# Nanobody mutations at the interface with a DUF6817 protein

The target is a DUF6817 domain-containing protein from Xenorhabdus.

Target sequence: MNLLSQIALSYEIDKSKIYGRHHSAHLIQTAGLLRKHGCRKEVIAAGLIHSIYDSNSIYQNNGVPITDRKNIIDITNKEIEELAYYYSLAHVLEDYNHLVSTIFPKRLIGDLADILVCDIIEQIIWCVDEKKIFTYQDAYEHLHKLSPVISYCRESIKVDYYHYLQTSLS

Starting nanobody, numbered sequentially along the chain: EVQLVESGGGLVQPGGSLRLSCAASGFTFSKYTMSWVRQAPGKGLEWIGRISTSGSPYYNPSLKSLVTISRDNSKNTLYLQMNSLRAEDTATYYCARHGPHFLYLAYWGQGTTVTVSS

Backbone model:
């Protein structure tokens, strides 16, 4: 039983189908992008579970409570869980400068930036390129806000970011 | 605090129409893409469509002919017009604000219930 399945069984996080797919498909594809770019296995695993602490509207009362972080550490490990925890703060805060300067531990910034950019690129691939639910103008409004994290990314992820940014401007 | 309050639900006959409203407060409404989502009894959530900050809507293809989404940024209000309603459109309808993260639906109202029944 894979990591996402173990967590989903405990916390019922995959009942909804948004933008024509289950949320687990998004999570799997984000982890796939991280693997394609050669990220460490802990970063790939954190990408696979990057939304587990979200108590947001997508998962109607389904997010793992912050009080249950120990259970997630036991299923995964301390490094994977710490990445997923700090990543969840990016879904709430709109200020990526504040995230990198104050919230994200300096030792994790590169890994968190990689997850953040791959998460957004995966959504562009599905929702803009494949399903055409959103436009590249919509994508631009979010891509340009990522600039504070881009310098911390792996080089191949930076290349992908600038590709999609340039596409959103044409 | 971000608040979204849906209204306009109720009982309607098949073939009828309803206009739902969503009152937004606690954020700069005009700067956020907004969505409508519904949940039929015992089912998962279904995305209805979104409307950009400039008022450009996009709809779930399976619902495109039945719905119209609009917004009035001066009134901080999102609207869902539904026509030719069917029994399968019985659901609780929610408005949702997109989060700071791309395409992520971060905030939801409590919903308004639409019942389509003879």
């Amino acid at each position: 039983m894979n990591l996402l399945s173990q967590i989903a069984l405990s916390y019922e996080i995959d009942k909804s189908k948004i933008y024509g797919r289950h949320h687990s498909a998004h999570l799997i594809q984000t982890a796939g992008l991280l693997r394609k770019h050669g990220c460490r296995k802990e970063v790939i695993a954190a990408g696979l579970i990057h939304s587990i602490y979200d108590s947001n509207s997508i998962y109607q009362n389904n997010g793992v409570p912050i009080t249950d972080r120990k259970n997630i550490i036991d299923i995964t490990n301390k490094e994977i869980e710490e990445l997923a925890y700090y990543y969840s703060l990016a879904h709430v805060l709109e200020d990526y400068n504040h995230l990198v300067s104050t919230i994200f531990p300096k030792r994790l910034i590169g890994d968190l930036a990689d997850i953040l950019v791959c998460d957004i690129i995966e959504q562009i691939i599905w929702c803009v390129d494949e399903k055409k639910i959103f436009t590249y103008q919509d994508a631009y409004e979010h891509l340009h806000k990522l600039s504070p994290v881009i310098s911390y990314c792996r080089e191949s992820i930076k290349v992908d970011y600038y590709h999609y940014l340039q596409t959103s401007l044409s | 605090e971000v608040q979204l309050v849906e209204s306009g639900g109720g009982l309607v006959q098949p073939g009828g129409s309803l206009r739902l409203s969503c009152a937004a407060s606690g954020f700069t409404f005009s700067k956020y893409t907004m969505s409508w989502v519904r949940q039929a009894p015992g089912k998962g959530l279904e995305w209805i469509g979104r409307i950009s900050t400039s008022g450009s809507p996009y709809y779930n293809p399976s619902l495109k002919s039945l719905v119209t989404i609009s917004r009035d940024n001066s009134k901080n209000t999102l609207y869902l017009q539904m026509n030719s309603l069917r029994a399968e459109d019985t659901a609780t309808y929610y408005c949702a604000r997109h989060g700071p993260h791309f395409l992520y639906l971060a905030y939801w109202g409590q919903g308004t219930t639409v019942t389509v029944s003879s």

All structures and binding outcomes here are computed predictions, not laboratory measurements.

## Trial 1: L103M

L103M, in CDR3, ranks about level with the starting design, which remains the parent. Like leucine, methionine packs against target Tyr19, Gln123, Cys127 and Phe134 and hydrogen bonds to Tyr19 through its backbone. This largely nonpolar site appears to accept either hydrophobic side chain.

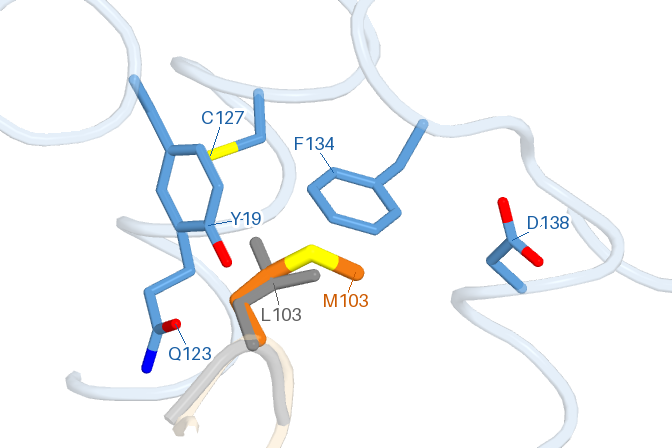
L103M, with the old side chain in gray, the new one in orange, and target Tyr19, Gln123, Cys127, Phe134 and Asp138 in blue. Here and below, any dashes link polar atoms that lie close in one sampled model; the text counts only contacts that most of the models share.

## Trial 2: L105Y

The CDR3 mutation L105Y ranks lower than the parent and is dropped. Leu105 rests against target Ile58, whereas the tyrosine variant cannot be placed reliably, so its contacts offer no explanation.

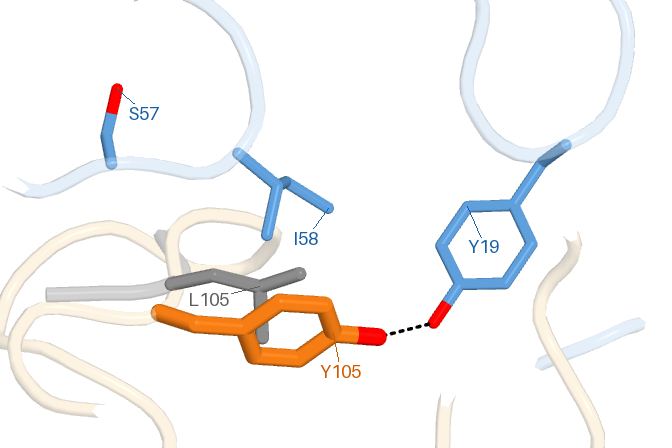
L105Y beside target Tyr19, Ser57 and Ile58.

## Trial 3: L103R

With L103R the design ranks lower, and leucine stays. Its packing against target Tyr19, Gln123, Cys127 and Phe134 gives way to an uncertain binding arrangement. Since methionine is tolerated, a plausible cause is the cost of burying a charge among mostly nonpolar neighbors.

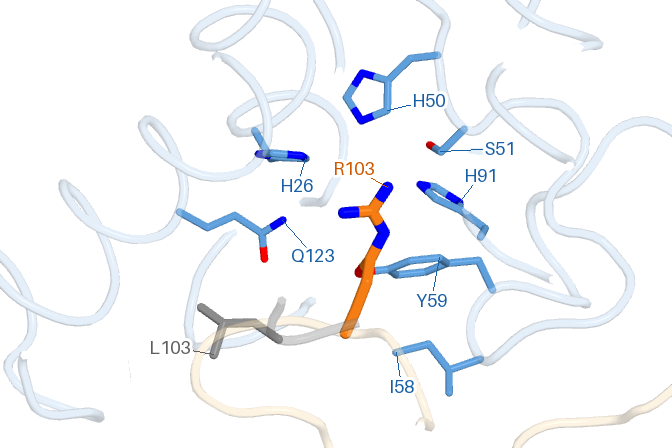
L103R with target residues including His26, Ile58, Tyr59, His91 and Gln123.

## Trial 4: Y104Q

Y104Q, in CDR3, leaves the ranking essentially unchanged and is not kept. Tyrosine lies against target Asp54 and His91, while glutamine retains only His91. Binder Arg97 also loses its salt bridge to target Glu94, suggesting that neither this bridge nor the aromatic ring is essential in this parent.

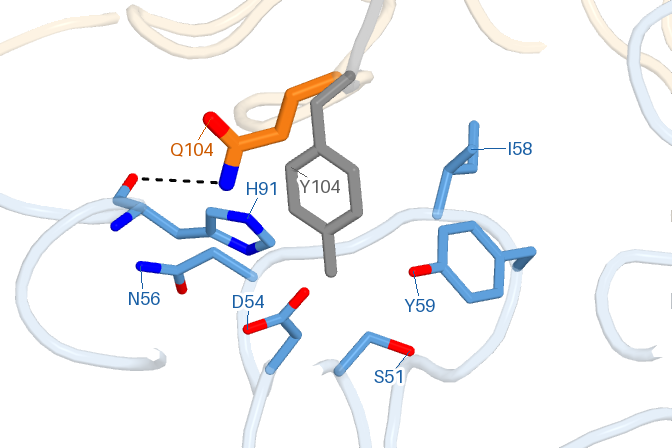
Y104Q among target Asp54, Asn56, Ile58, Tyr59 and His91.

## Trial 5: R50G

The CDR2 mutation R50G ranks on a par with the parent, which is retained. Removing the arginine side chain ends its packing against target Phe134. Binder Tyr58 picks up that contact and binder Tyr104 gains target Tyr59, which may offset the loss.

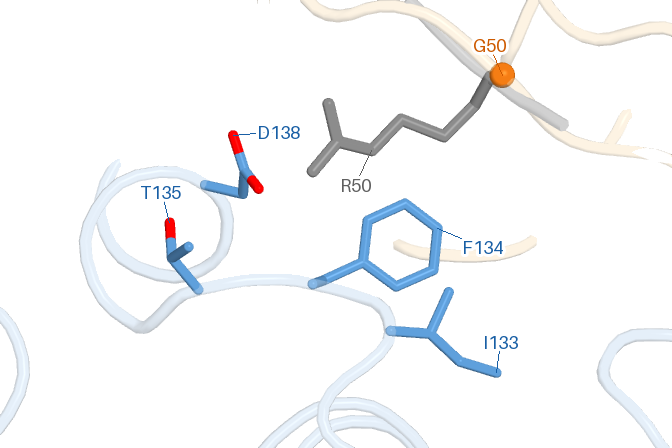
R50G near target Ile133, Phe134, Thr135 and Asp138.

## Trial 6: Y58G

Y58G, also in CDR2, ranks higher and becomes the parent. Tyrosine packs against target Ile133, which glycine only grazes, and binder framework residue Trp47 now reaches target Phe134. In CDR3, Pro100 loses its backbone hydrogen bond to target His142, and Phe102 loses its hold on target Gln123. Removing the ring may let Trp47 settle onto the hydrophobic patch, though these mixed changes do not clearly explain the gain.

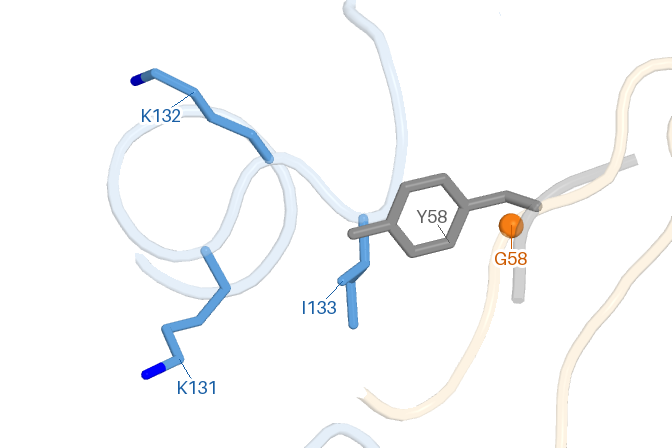
Y58G beside target Lys131, Lys132 and Ile133.

## Trial 7: Y104H

Y104H makes little difference to the ranking and is not carried forward. In this parent, tyrosine hydrogen bonds to target Asp54 and His91 and packs against Ser57, Tyr59 and His91. The smaller histidine keeps the Ser57 and His91 packing and bonds to the His91 backbone. Gains elsewhere, including a hydrogen bond from binder His101 to target Asp119, may compensate.

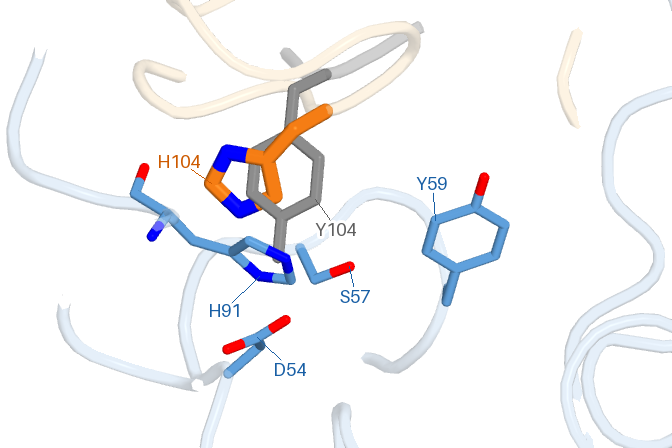
Y104H with target Asp54, Ser57, Tyr59 and His91.

## Trial 8: H98V

The design carrying H98V in CDR3 ranks lower, so the parent stands. Histidine packs against target Phe134, while the valine variant has no dependable placement. A short, branched side chain may be a poor substitute for a flat ring against this aromatic residue.

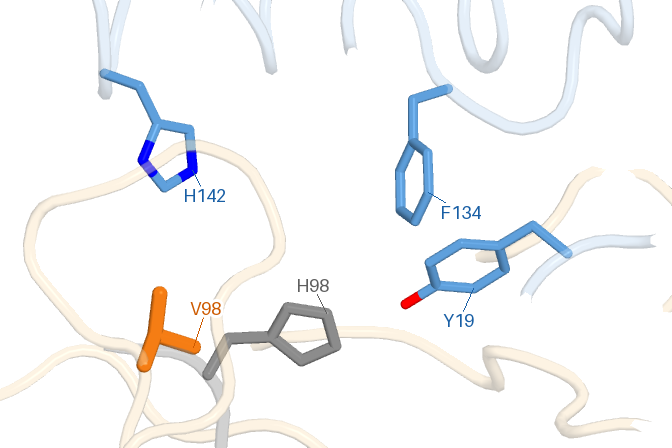
H98V near target Tyr19, Phe134 and His142.

## Trial 9: P100A+A106I

The CDR3 pair P100A+A106I ranks about the same as the parent, and neither is adopted. Ala100 keeps proline's contact with target Glu94, exchanges Lys145 for Tyr96, and adds a backbone hydrogen bond to His142. Ile106 packs against target Val92, where alanine only brushes Glu94. These gains may be cancelled as binder Phe102 and Trp108 lose target Ile120 and Ile58, respectively.

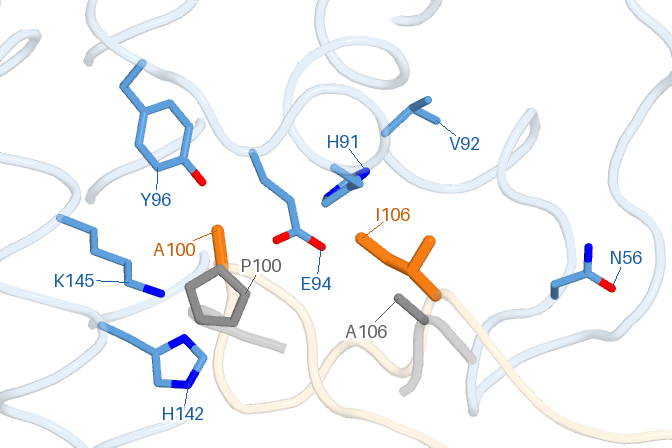
P100A+A106I among target Val92, Glu94, Tyr96, His142 and Lys145.

## Trial 10: R50H

R50H ranks higher and joins Y58G in the parent. Histidine preserves the packing against target Phe134 but gives up the salt bridge that arginine makes to Asp138 in this parent. Hydrogen bonds appear from binder Tyr32, Trp47 and Pro100 to target Glu94, Lys17 and His142, respectively, while binder Tyr104 loses its bond to target Asp54. Together with the neutral glycine result, this suggests that the charge is dispensable and that a compact ring suits Phe134.

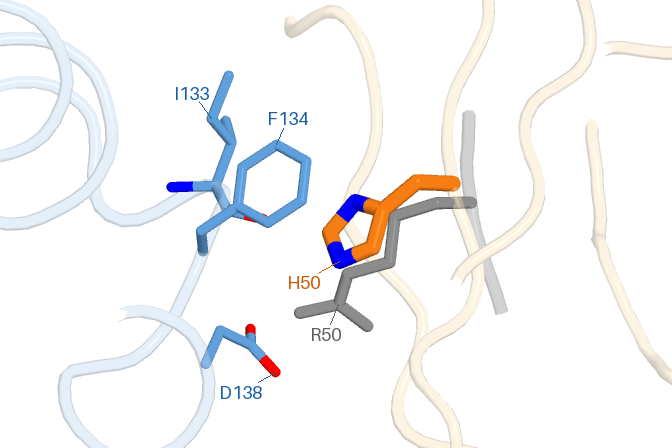
R50H beside target Ile133, Phe134 and Asp138.

## Trial 11: L105F

With L105F the design ranks lower, and the parent is unchanged. Leucine here only skims target Tyr19, Asn56 and Ser57, whereas phenylalanine packs against Ile58. However, binder Leu45 and Trp47 lose their backbone hydrogen bonds with target Lys17, and binder Phe102 loses target Ile120. In this parent, accommodating the ring seems to cost more than it returns.

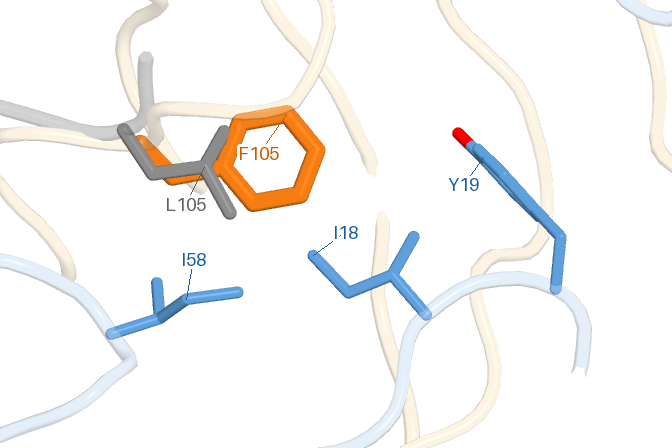
L105F with target Ile18, Tyr19 and Ile58.

## Trial 12: G58R+H101Y

G58R+H101Y, spanning CDR2 and CDR3, ranks far lower and is discarded. Arg58 restores packing against target Ile133. Tyr101 keeps target His91 but trades histidine's packing and hydrogen bond at Ala90 for packing at Leu116 and a bond to Asp119. Binder Tyr32 and Leu103 lose hydrogen bonds to target Glu94 and Tyr19, and binder Trp47 leaves target Phe134. That last change reverses a gain seen with Y58G, but neither mutation can be blamed alone.

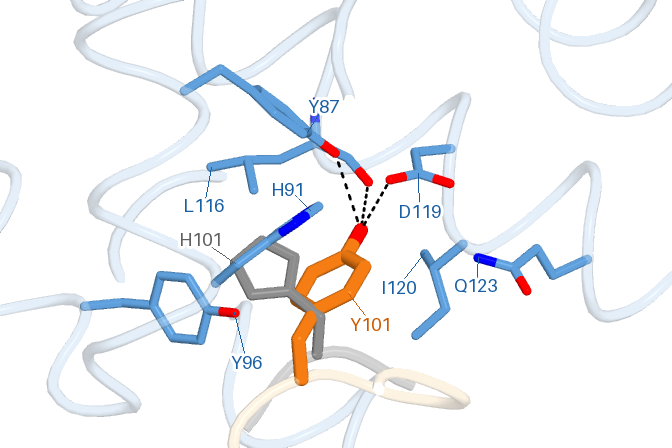
H101Y among target Tyr87, His91, Tyr96, Leu116 and Asp119.

## Trial 13: P100G+F102S

The CDR3 pair P100G+F102S ranks higher, and both enter the parent. Proline's packing against target Val92, Leu93 and Glu94 is replaced by a glycine backbone hydrogen bond to Glu94, with the His142 bond preserved. Ser102 gives up phenylalanine's broad packing, which includes target Ile120 and Ile124, and instead hydrogen bonds to Gln123 and, through its backbone, His142.

Binder His50 and Gly99 gain bonds to target Asp138 and His142, while the framework bonds to target Lys17 disappear. A less bulky, more flexible loop may reach these polar groups more easily, although the two mutations' contributions cannot be separated.

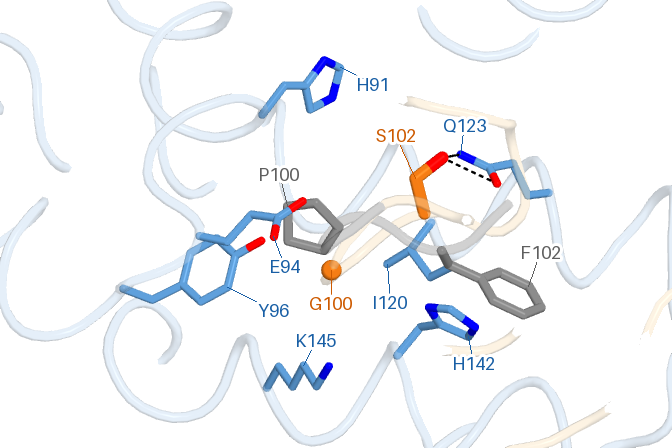
P100G+F102S near target Glu94, Ile120, Gln123 and His142.

## Trial 14: L103Y+L105M

Combining L103Y+L105M ranks the design lower, so both leucines stay. Tyr103 keeps the backbone bonds to target Tyr19 and Gln123 and extends its packing to residues including Ile120, Ile124 and Val128. Met105 retains target Ile58 and adds Tyr59. Binder His101, however, loses its packing against target Ala90 and its backbone bond to Tyr96. The added contacts may come at the price of displacing the loop, with neither mutation isolated as the cause.

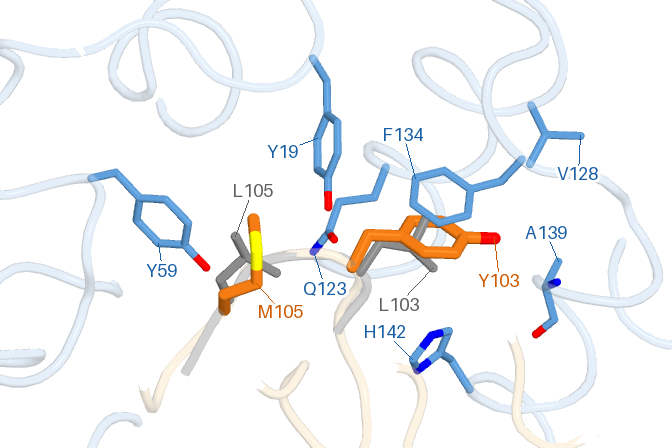
L103Y+L105M with target Tyr19, Tyr59, Gln123, Val128, Phe134 and His142.

## Trial 15: L105F

On the current parent, L105F ranks higher and is kept. Leucine packs only against target Ile58, while phenylalanine spans Ile18, Tyr19 and Ile58, although binder His101 loses a hydrogen bond to target His91. The same mutation ranks lower in trial 11, and the two parents differ only by P100G+F102S. The altered loop presumably lets the ring reach this hydrophobic patch with less disruption.

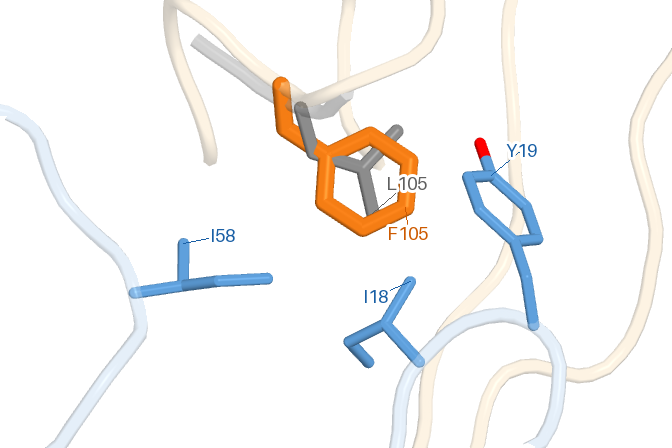
L105F beside target Ile18, Tyr19 and Ile58.

## The final design and what the target favors

The best design carries R50H+Y58G+P100G+F102S+L105F. It ranks far higher than the start, and its interface is predicted with confidence.

Final sequence: EVQLVESGGGLVQPGGSLRLSCAASGFTFSKYTMSWVRQAPGKGLEWIGHISTSGSPGYNPSLKSLVTISRDNSKNTLYLQMNSLRAEDTATYYCARHGGHSLYFAYWGQGTTVTVSS

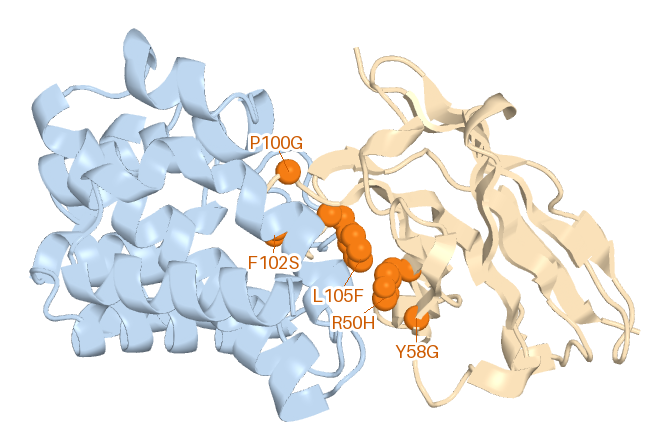
The final complex, with the target in pale blue, the binder in pale orange and side chains that differ from the start as orange spheres.

The predictions favor hydrophobic cover for two target patches. Binder Trp47, His50, His98 and Leu103 gather around target Phe134, while binder Phe105 and framework residues Val37, Leu45 and Trp108 surround target Ile58. Rings are favored at binder positions 50 and 98, leucine or methionine at 103, and glycine over tyrosine at 58.

Polar contacts complete the modelled interface. The small binder residues Gly99, Gly100 and Ser102 together hydrogen bond to target Glu94, Gln123 and His142. Binder Tyr32 and Arg97 also hold Glu94, and binder His101 bonds to target Tyr87 and Tyr96. Position 104 tolerates glutamine or histidine in the parents tested.

The predictions disfavor arginine at 103, valine at 98, and the pairs G58R+H101Y and L103Y+L105M. An aromatic ring at 105 depends on its surroundings: it ranks lower with Pro100 and Phe102 in the loop, and phenylalanine is favored once Gly100 and Ser102 are in place.